Q: What are the two sequences?

A: The target, an ABM domain-containing protein from an Alphaproteobacteria bacterium: MYQVTITNTFPSDSDCDMFIMVLQQQWPNFINRLPEARMDIFRSEKDQNVMQASWTFQSKEQAAEMQAIADHIILPYRKKLMPKVVRFEGEFVATVSESEN

The starting design, an 87-residue minibinder: MEPLLRSILKLYRKTVAPDSPDARASQRAIDRGAPTDEMIALARRLLDAIDRRYDRLSPDFKHQYDILLDVYPDAVAFNEAEKAANQ

A model of the two together, with the target as the first chain:
Amino acid sequence: MYQVTITNTFPSDSDCDMFIMVLQQQWPNFINRLPEARMDIFRSEKDQNVMQASWTFQSKEQAAEMQAIADHIILPYRKKLMPKVVRFEGEFVATVSESEN
Amino acid sequence: MEPLLRSILKLYRKTVAPDSPDARASQRAIDRGAPTDEMIALARRLLDAIDRRYDRLSPDFKHQYDILLDVYPDAVAFNEAEKAANQ
């Protein structure tokens, strides 16, 4: 299991709104090429011009495949909306949960 | 298609009319999960109404309209490809 988290800070709240709409409009037609991948979209409570796309993949290779698709269907809109981007990538290590009794 | 129509309707209400027959029809289509072809047609009508006022839009609203207008043909193309794949 491999995670990619992309935090975008847009010039305005409206640009953030538009990018969230773009993600929801474009990805449903392509996400089936990424078996068992999941994207969750979050908006910052503190700053409405900040959002995060949180991806969970089966592998690092699947994350690279996502990026190749995104270069075609998302990148044109990034170029227009001009977010500042902070990216995190990592392998799954552990889940912390309530102790079993 | 629903996310695109919601965004277009939001801009339409701010720039054309907060209430109109087209705005009400668009909201009803969103609420009942109308077929994609119906939502595409409604989106076109709202975009055309905003376009008629384009020169009077603030720079921020022009920017929003330009993004929506770029997404719209993608939505149409995806719908046409889906229909062809299902034949």

Q: Where do they meet?

A: The binder's first and fourth helices lie against a helical patch of the target, where nonpolar M18, M21 and L81 and aromatic F30 and Y77 mix with polar residues such as D15, D17, Q25, Q26 and K80. All mutations are in the binder. Every structure, and every gain, loss or tie, is a computational estimate rather than a measurement.

Q: What do E2→T and V71→I do?

A: The modelled interface improves, and this mutant becomes the current lead. I71 keeps valine's contacts with target M21, Q25 and Y77 and adds V22 and Q26, while T2 only grazes target Q25. Fuller packing may help, but the mutations are not tested separately.

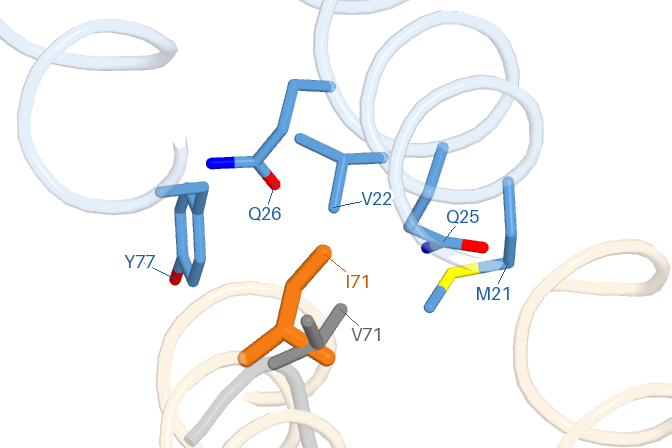
V71→I beside target M21, V22, Q25, Q26 and Y77, with the old side chain gray, the new one orange and target residues blue. The close-ups each come from a single predicted structure, whose polar contacts are dashed; the text counts only contacts that most of the models share.

Q: And Q64→V, D70→L, I71→M and A75→N?

A: Predicted affinity is much lower, and no reliable pose emerges. Leucine cannot replace D70's salt bridge to target K80, which is one possible cause among several.

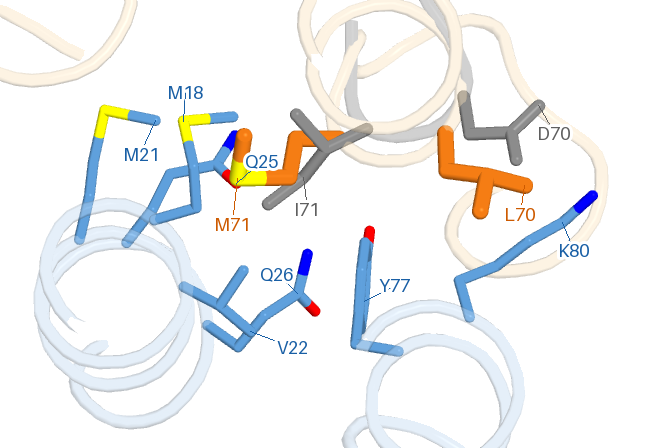
I71→M and D70→L near target M21, Y77 and K80.

Q: What about K10→P, L68→A, I71→T and A75→G?

A: The effect is predicted to be strongly negative, and the binder's placement is uncertain. The side chains that paired with target D17 and covered M18 and M21 are replaced, and proline and glycine tend to destabilize helices.

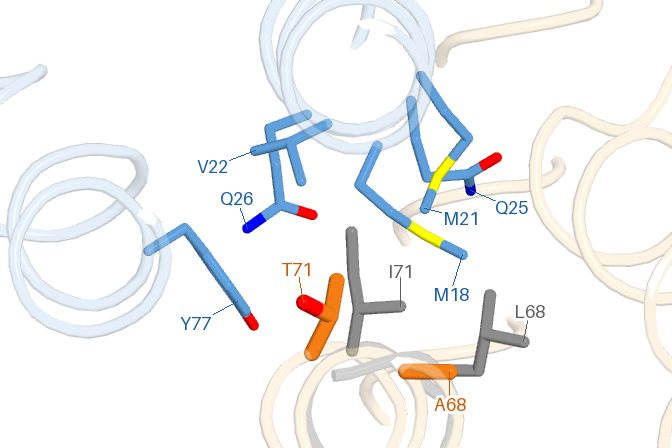
I71→T and L68→A, laid onto the earlier design's pose, near target M18, M21 and Y77.

Q: How do S7→N, I67→L, D70→H and F78→L fare?

A: The modelled interface deteriorates sharply. L67 reaches more of the target, but H70 touches target K80 without the salt bridge, and L78 loses target Q26, as does the hydrogen bond from binder D74. The polar losses may outweigh the added packing.

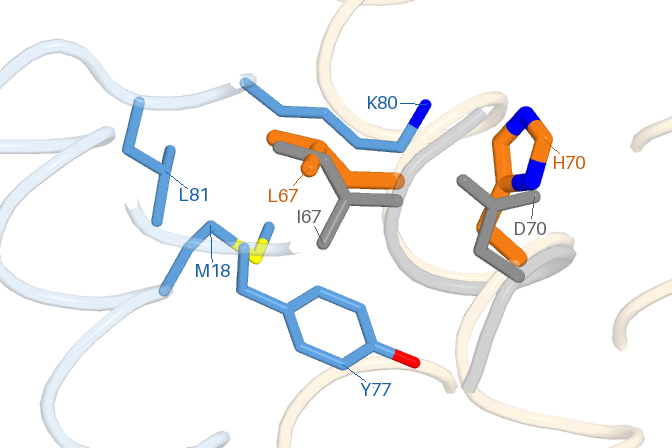
I67→L and D70→H beside target M18, Y77, K80 and L81.

Q: Take M1→L, Q64→R, I71→M and D74→S.

A: This mutant is inferior by the score. M71 keeps isoleucine's partners and R64 gains a hydrogen bond to target S14, but the shorter S74 loses those to target Q26 and Y77, a plausible cost. Binder H63 also shifts from target D15 to K80.

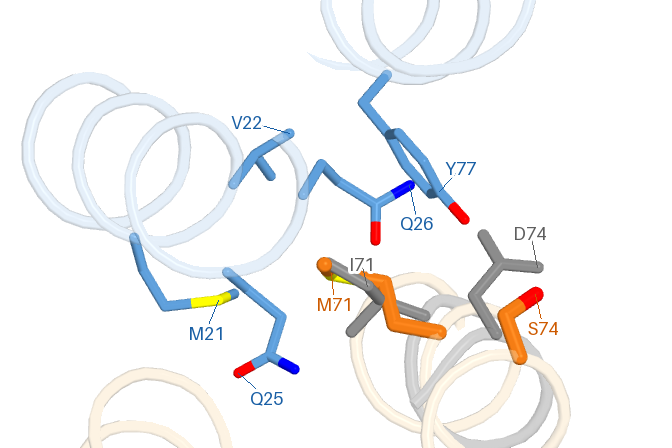
I71→M and D74→S near target M21, Q26 and Y77.

Q: What happens with L68→M and D70→N?

A: They are predicted to impair binding severely, leaving no dependable pose. Methionine stays nonpolar where L68 met target M18, whereas asparagine removes the charge facing target K80, making it the likelier culprit.

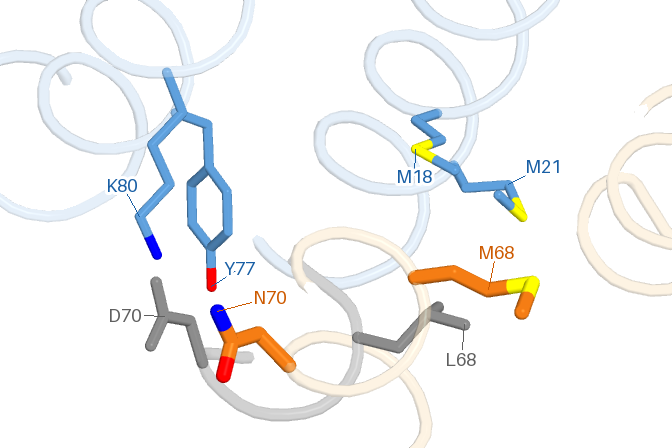
D70→N and L68→M near target M18, M21, Y77 and K80.

Q: And P18→E, T36→V, I67→F and I71→V?

A: Predicted affinity is higher, so all four pass into the current lead. I67 rested only on target L81, whereas F67 spans M18, V22, Y77, K80 and L81. That broad ring probably offsets the reduced reach of V71 and the lost contacts of binder L68 with target M18 and binder D74 with target Q26. Binder positions 18 and 36 make no steady contact.

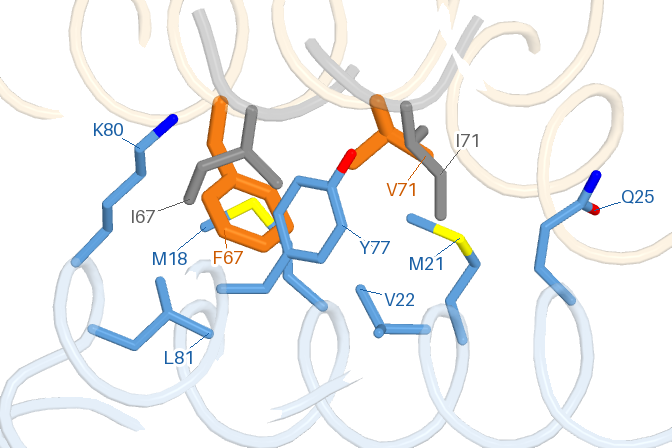
I67→F and I71→V among target M18, V22, Y77, K80 and L81.

Q: What of P3→S, L4→W, H63→W and F67→K?

A: The mutant is far inferior by the score and has no trustworthy pose. Lysine brings a positive charge to a largely nonpolar patch beside target K80, and the tryptophans may crowd the spots near target M21 and D15.

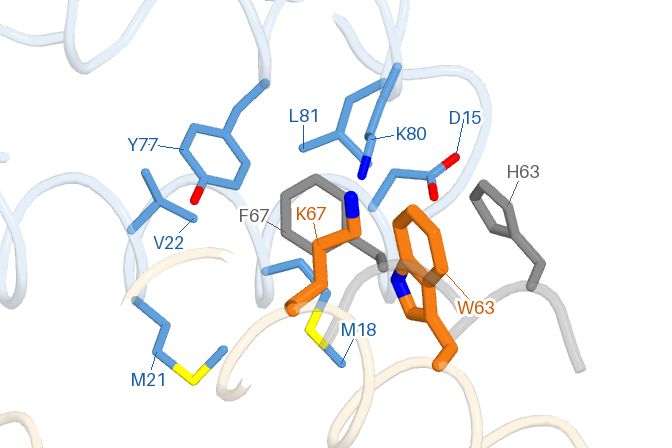
F67→K and H63→W near target D15, M18, Y77 and K80.

Q: How about D51→K, R53→A, D55→G and P73→D?

A: The predicted effect is positive, and this becomes the current lead. None of these positions touches the target steadily, yet binder L68, V71 and D74 regain target M18, M21 and Q26, respectively. Removing a proline might settle the fourth helix, but direct contacts do not explain the gain.

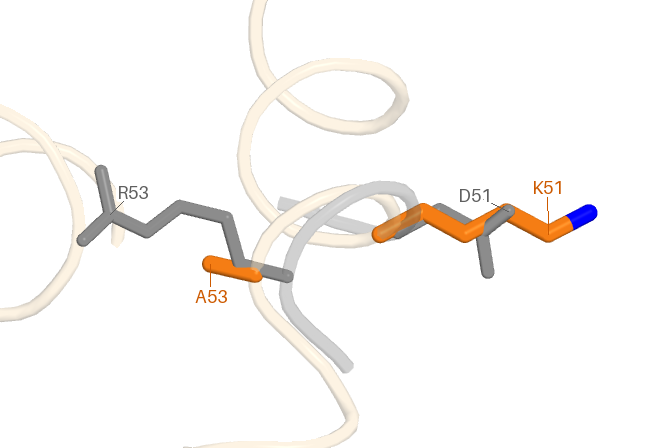
D51→K and R53→A, with no target residue close enough to draw.

Q: Consider M1→L, K10→T, F67→P and V71→Y.

A: Predicted affinity is far lower, with no convincing placement. Proline removes the ring at 67 and probably distorts its helix, while tyrosine may be too large between target M21 and Y77.

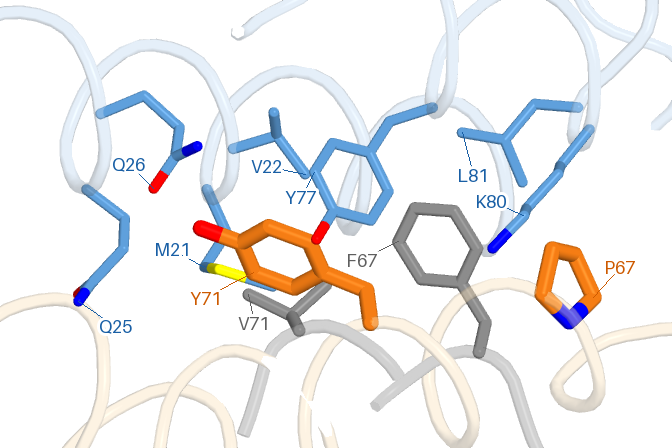
F67→P and V71→Y, laid onto the earlier design's pose, near target M21, Y77 and L81.

Q: What do K10→A and D70→E do?

A: Predicted affinity is essentially unchanged, and the current lead stays. A10 gives up the salt bridge to target D17, while E70 preserves the one to target K80 and adds packing against Y77. Either the D17 pairing matters little or the two changes cancel.

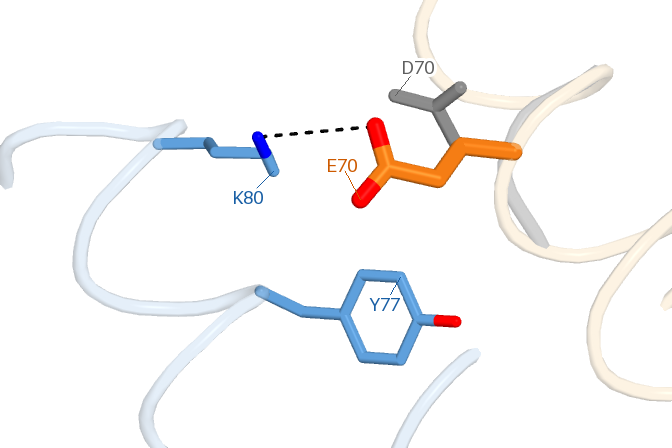
D70→E beside target Y77 and K80.

Q: And P3→W, H63→Y, L68→Y and F78→L?

A: The modelled interface deteriorates greatly. Y63 still hydrogen-bonds to target D15 and Y68 adds target M21, but W3 loses target Q25, L78 loses target F30, and binder S7 leaves target M21. The bulkier rings may displace the first helix.

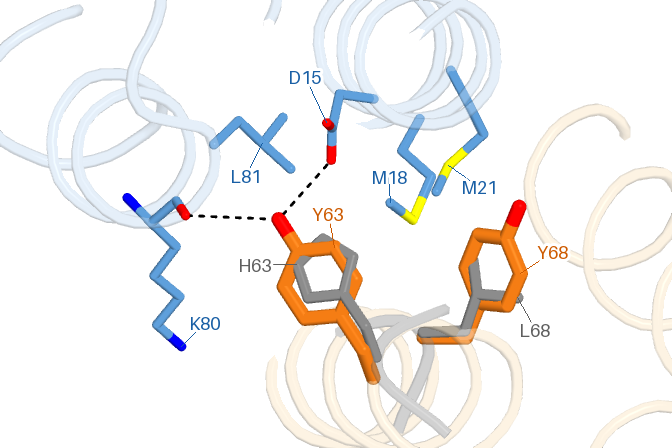
H63→Y and L68→Y near target D15, M18 and M21.

Q: What about M1→T, Q64→Y, D70→Q and D74→I?

A: A large negative effect is predicted. T1 and Y64 form hydrogen bonds to target Q25 and S12, but Q70 and I74 merely lean on target Y77. Losing the acids' links to target K80, Q26 and Y77 probably dominates.

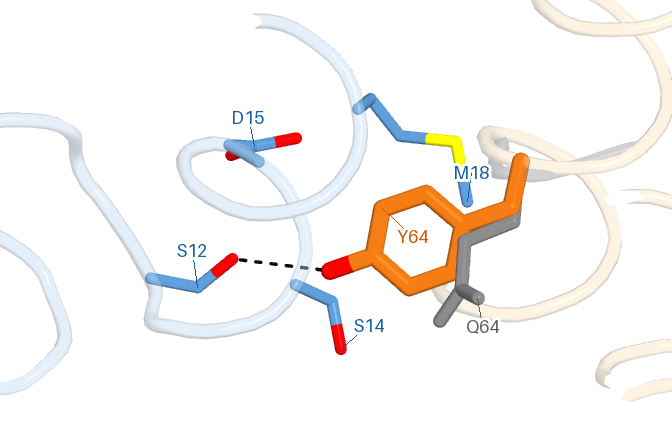
Q64→Y beside target S12, S14, D15 and M18.

Q: How do M1→K, K10→R, D60→E and F67→I compare?

A: The score rates them inferior. K1 gains a hydrogen bond to target N29, but R10 does not hold target D17, and I67 misses target V22 and Y77. Isoleucine seems to fill this patch less well than phenylalanine.

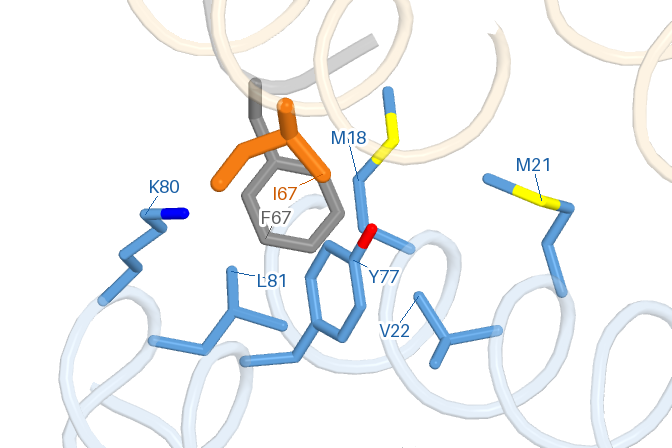
F67→I among target M18, V22, Y77, K80 and L81.

Q: And L68→E with F78→Y?

A: The pair is predicted to impair binding greatly. Y78 keeps target N29 and F30 and adds a hydrogen bond to N29's backbone, but E68 only skims target M18 and M21, and binder K10 loses target D17. A charge probably suits those methionines poorly.

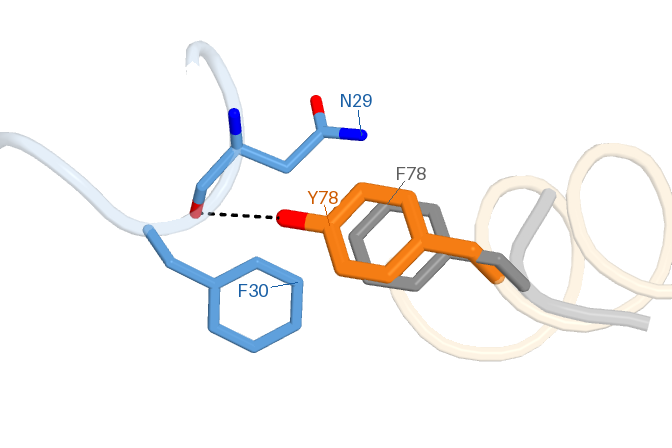
F78→Y beside target N29 and F30.

Q: What comes of P3→D and V71→A?

A: Predicted affinity is much lower. A71 retains target Y77 but no longer reaches M21, and both D3 and binder L4 lose target Q25. Alanine may leave a gap, though the loosened first helix could matter as much.

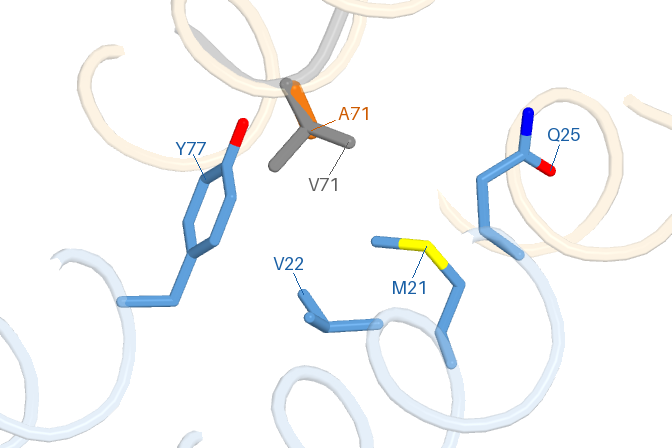
V71→A near target M21, V22, Q25 and Y77.

Q: And L68→M with A75→G?

A: The predicted effect is neutral, so the current lead is kept. M68 covers target M18 as leucine does, while G75 and binder L4 lose some contact with target Q25. This tolerance, albeit in a different background, points to D70→N as the problem when it accompanied L68→M.

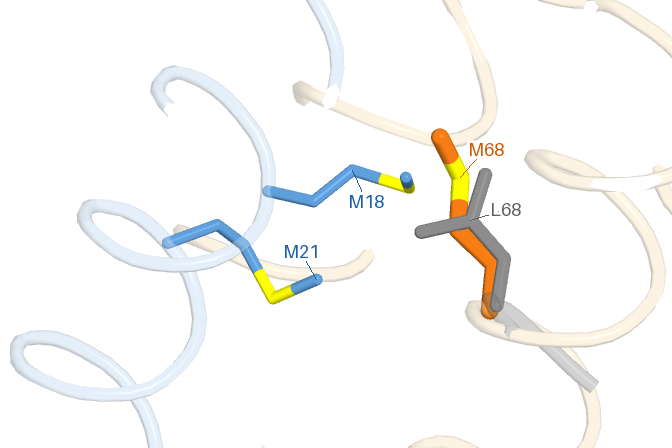
L68→M beside target M18 and M21.

Q: What about E18→P, F61→D, Q64→A and F67→L?

A: The modelled interface deteriorates. A64 loses the hydrogen bond to target S14 and most contact with M18, and L67 misses target V22 and K80. Smaller side chains probably cover the site less well, although the mutations outside the interface may contribute.

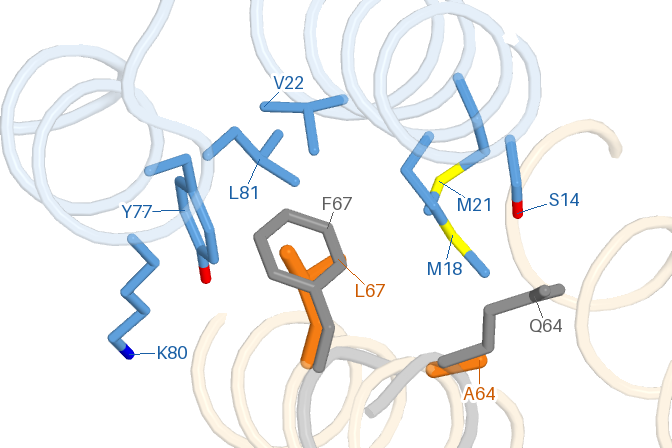
F67→L and Q64→A near target S14, M18, V22 and K80.

Q: And H63→Y, F67→H, V71→M and F78→W?

A: By the score, this mutant is far inferior. Y63 keeps target D15, but H67 holds only target M18, M71 shifts off target M21, and W78 trades target N29 and F30 for I73. Histidine's smaller, polar ring appears a poor substitute for phenylalanine, though the blame cannot be divided.

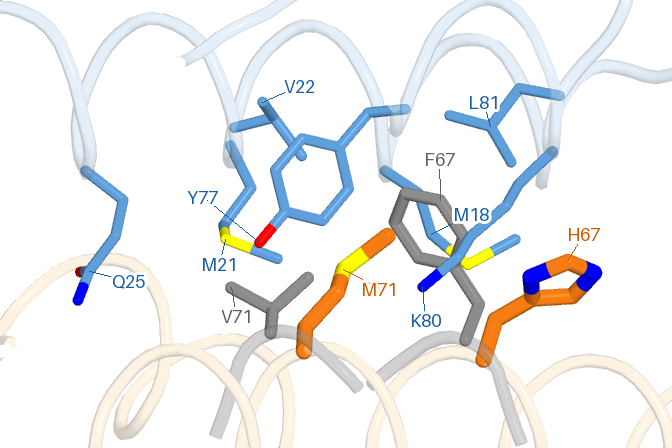
F67→H and V71→M near target M18, V22, Y77 and L81.

Q: Which design is best overall?

A: The one carrying E2→T, P18→E, T36→V, D51→K, R53→A, D55→G, I67→F and P73→D, with valine restored at 71. It is far superior to the start by the score, and its interface is predicted with confidence.

Its sequence: MTPLLRSILKLYRKTVAEDSPDARASQRAIDRGAPVDEMIALARRLLDAIKRAYGRLSPDFKHQYDFLLDVYDDAVAFNEAEKAANQ

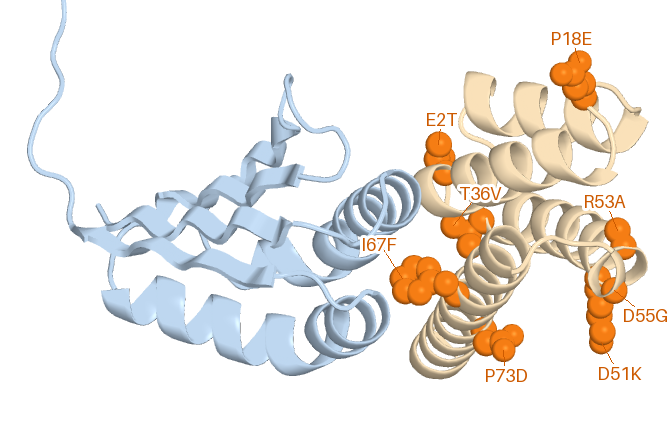
The final complex, with the target pale blue, the binder pale orange and side chains that differ from the start as orange spheres.

Q: So what does this target want from a binder?

A: The predictions favor a nonpolar center on the binder's fourth helix: phenylalanine at 67 across target M18, V22, Y77 and L81, leucine or methionine at 68 on target M18, and valine or isoleucine at 71 against target M21 and Y77. Around it, they favor an acid at 70 for target K80 and aspartate at 74 for target Q26 and Y77.

At the edges, the best design keeps H63 and Q64 for target D15 and S14, F78 on target N29 and F30, and P3, L4 and S7 along target M21, Q24 and Q25. Binder K10's salt bridge looks more dispensable.

The predictions disfavor removing either acid, putting charge at 67 or 68, shrinking 67 or cutting 71 to alanine, and adding prolines or bulkier rings to the contact helices. Since the mutations all come in groups, each preference remains an inference.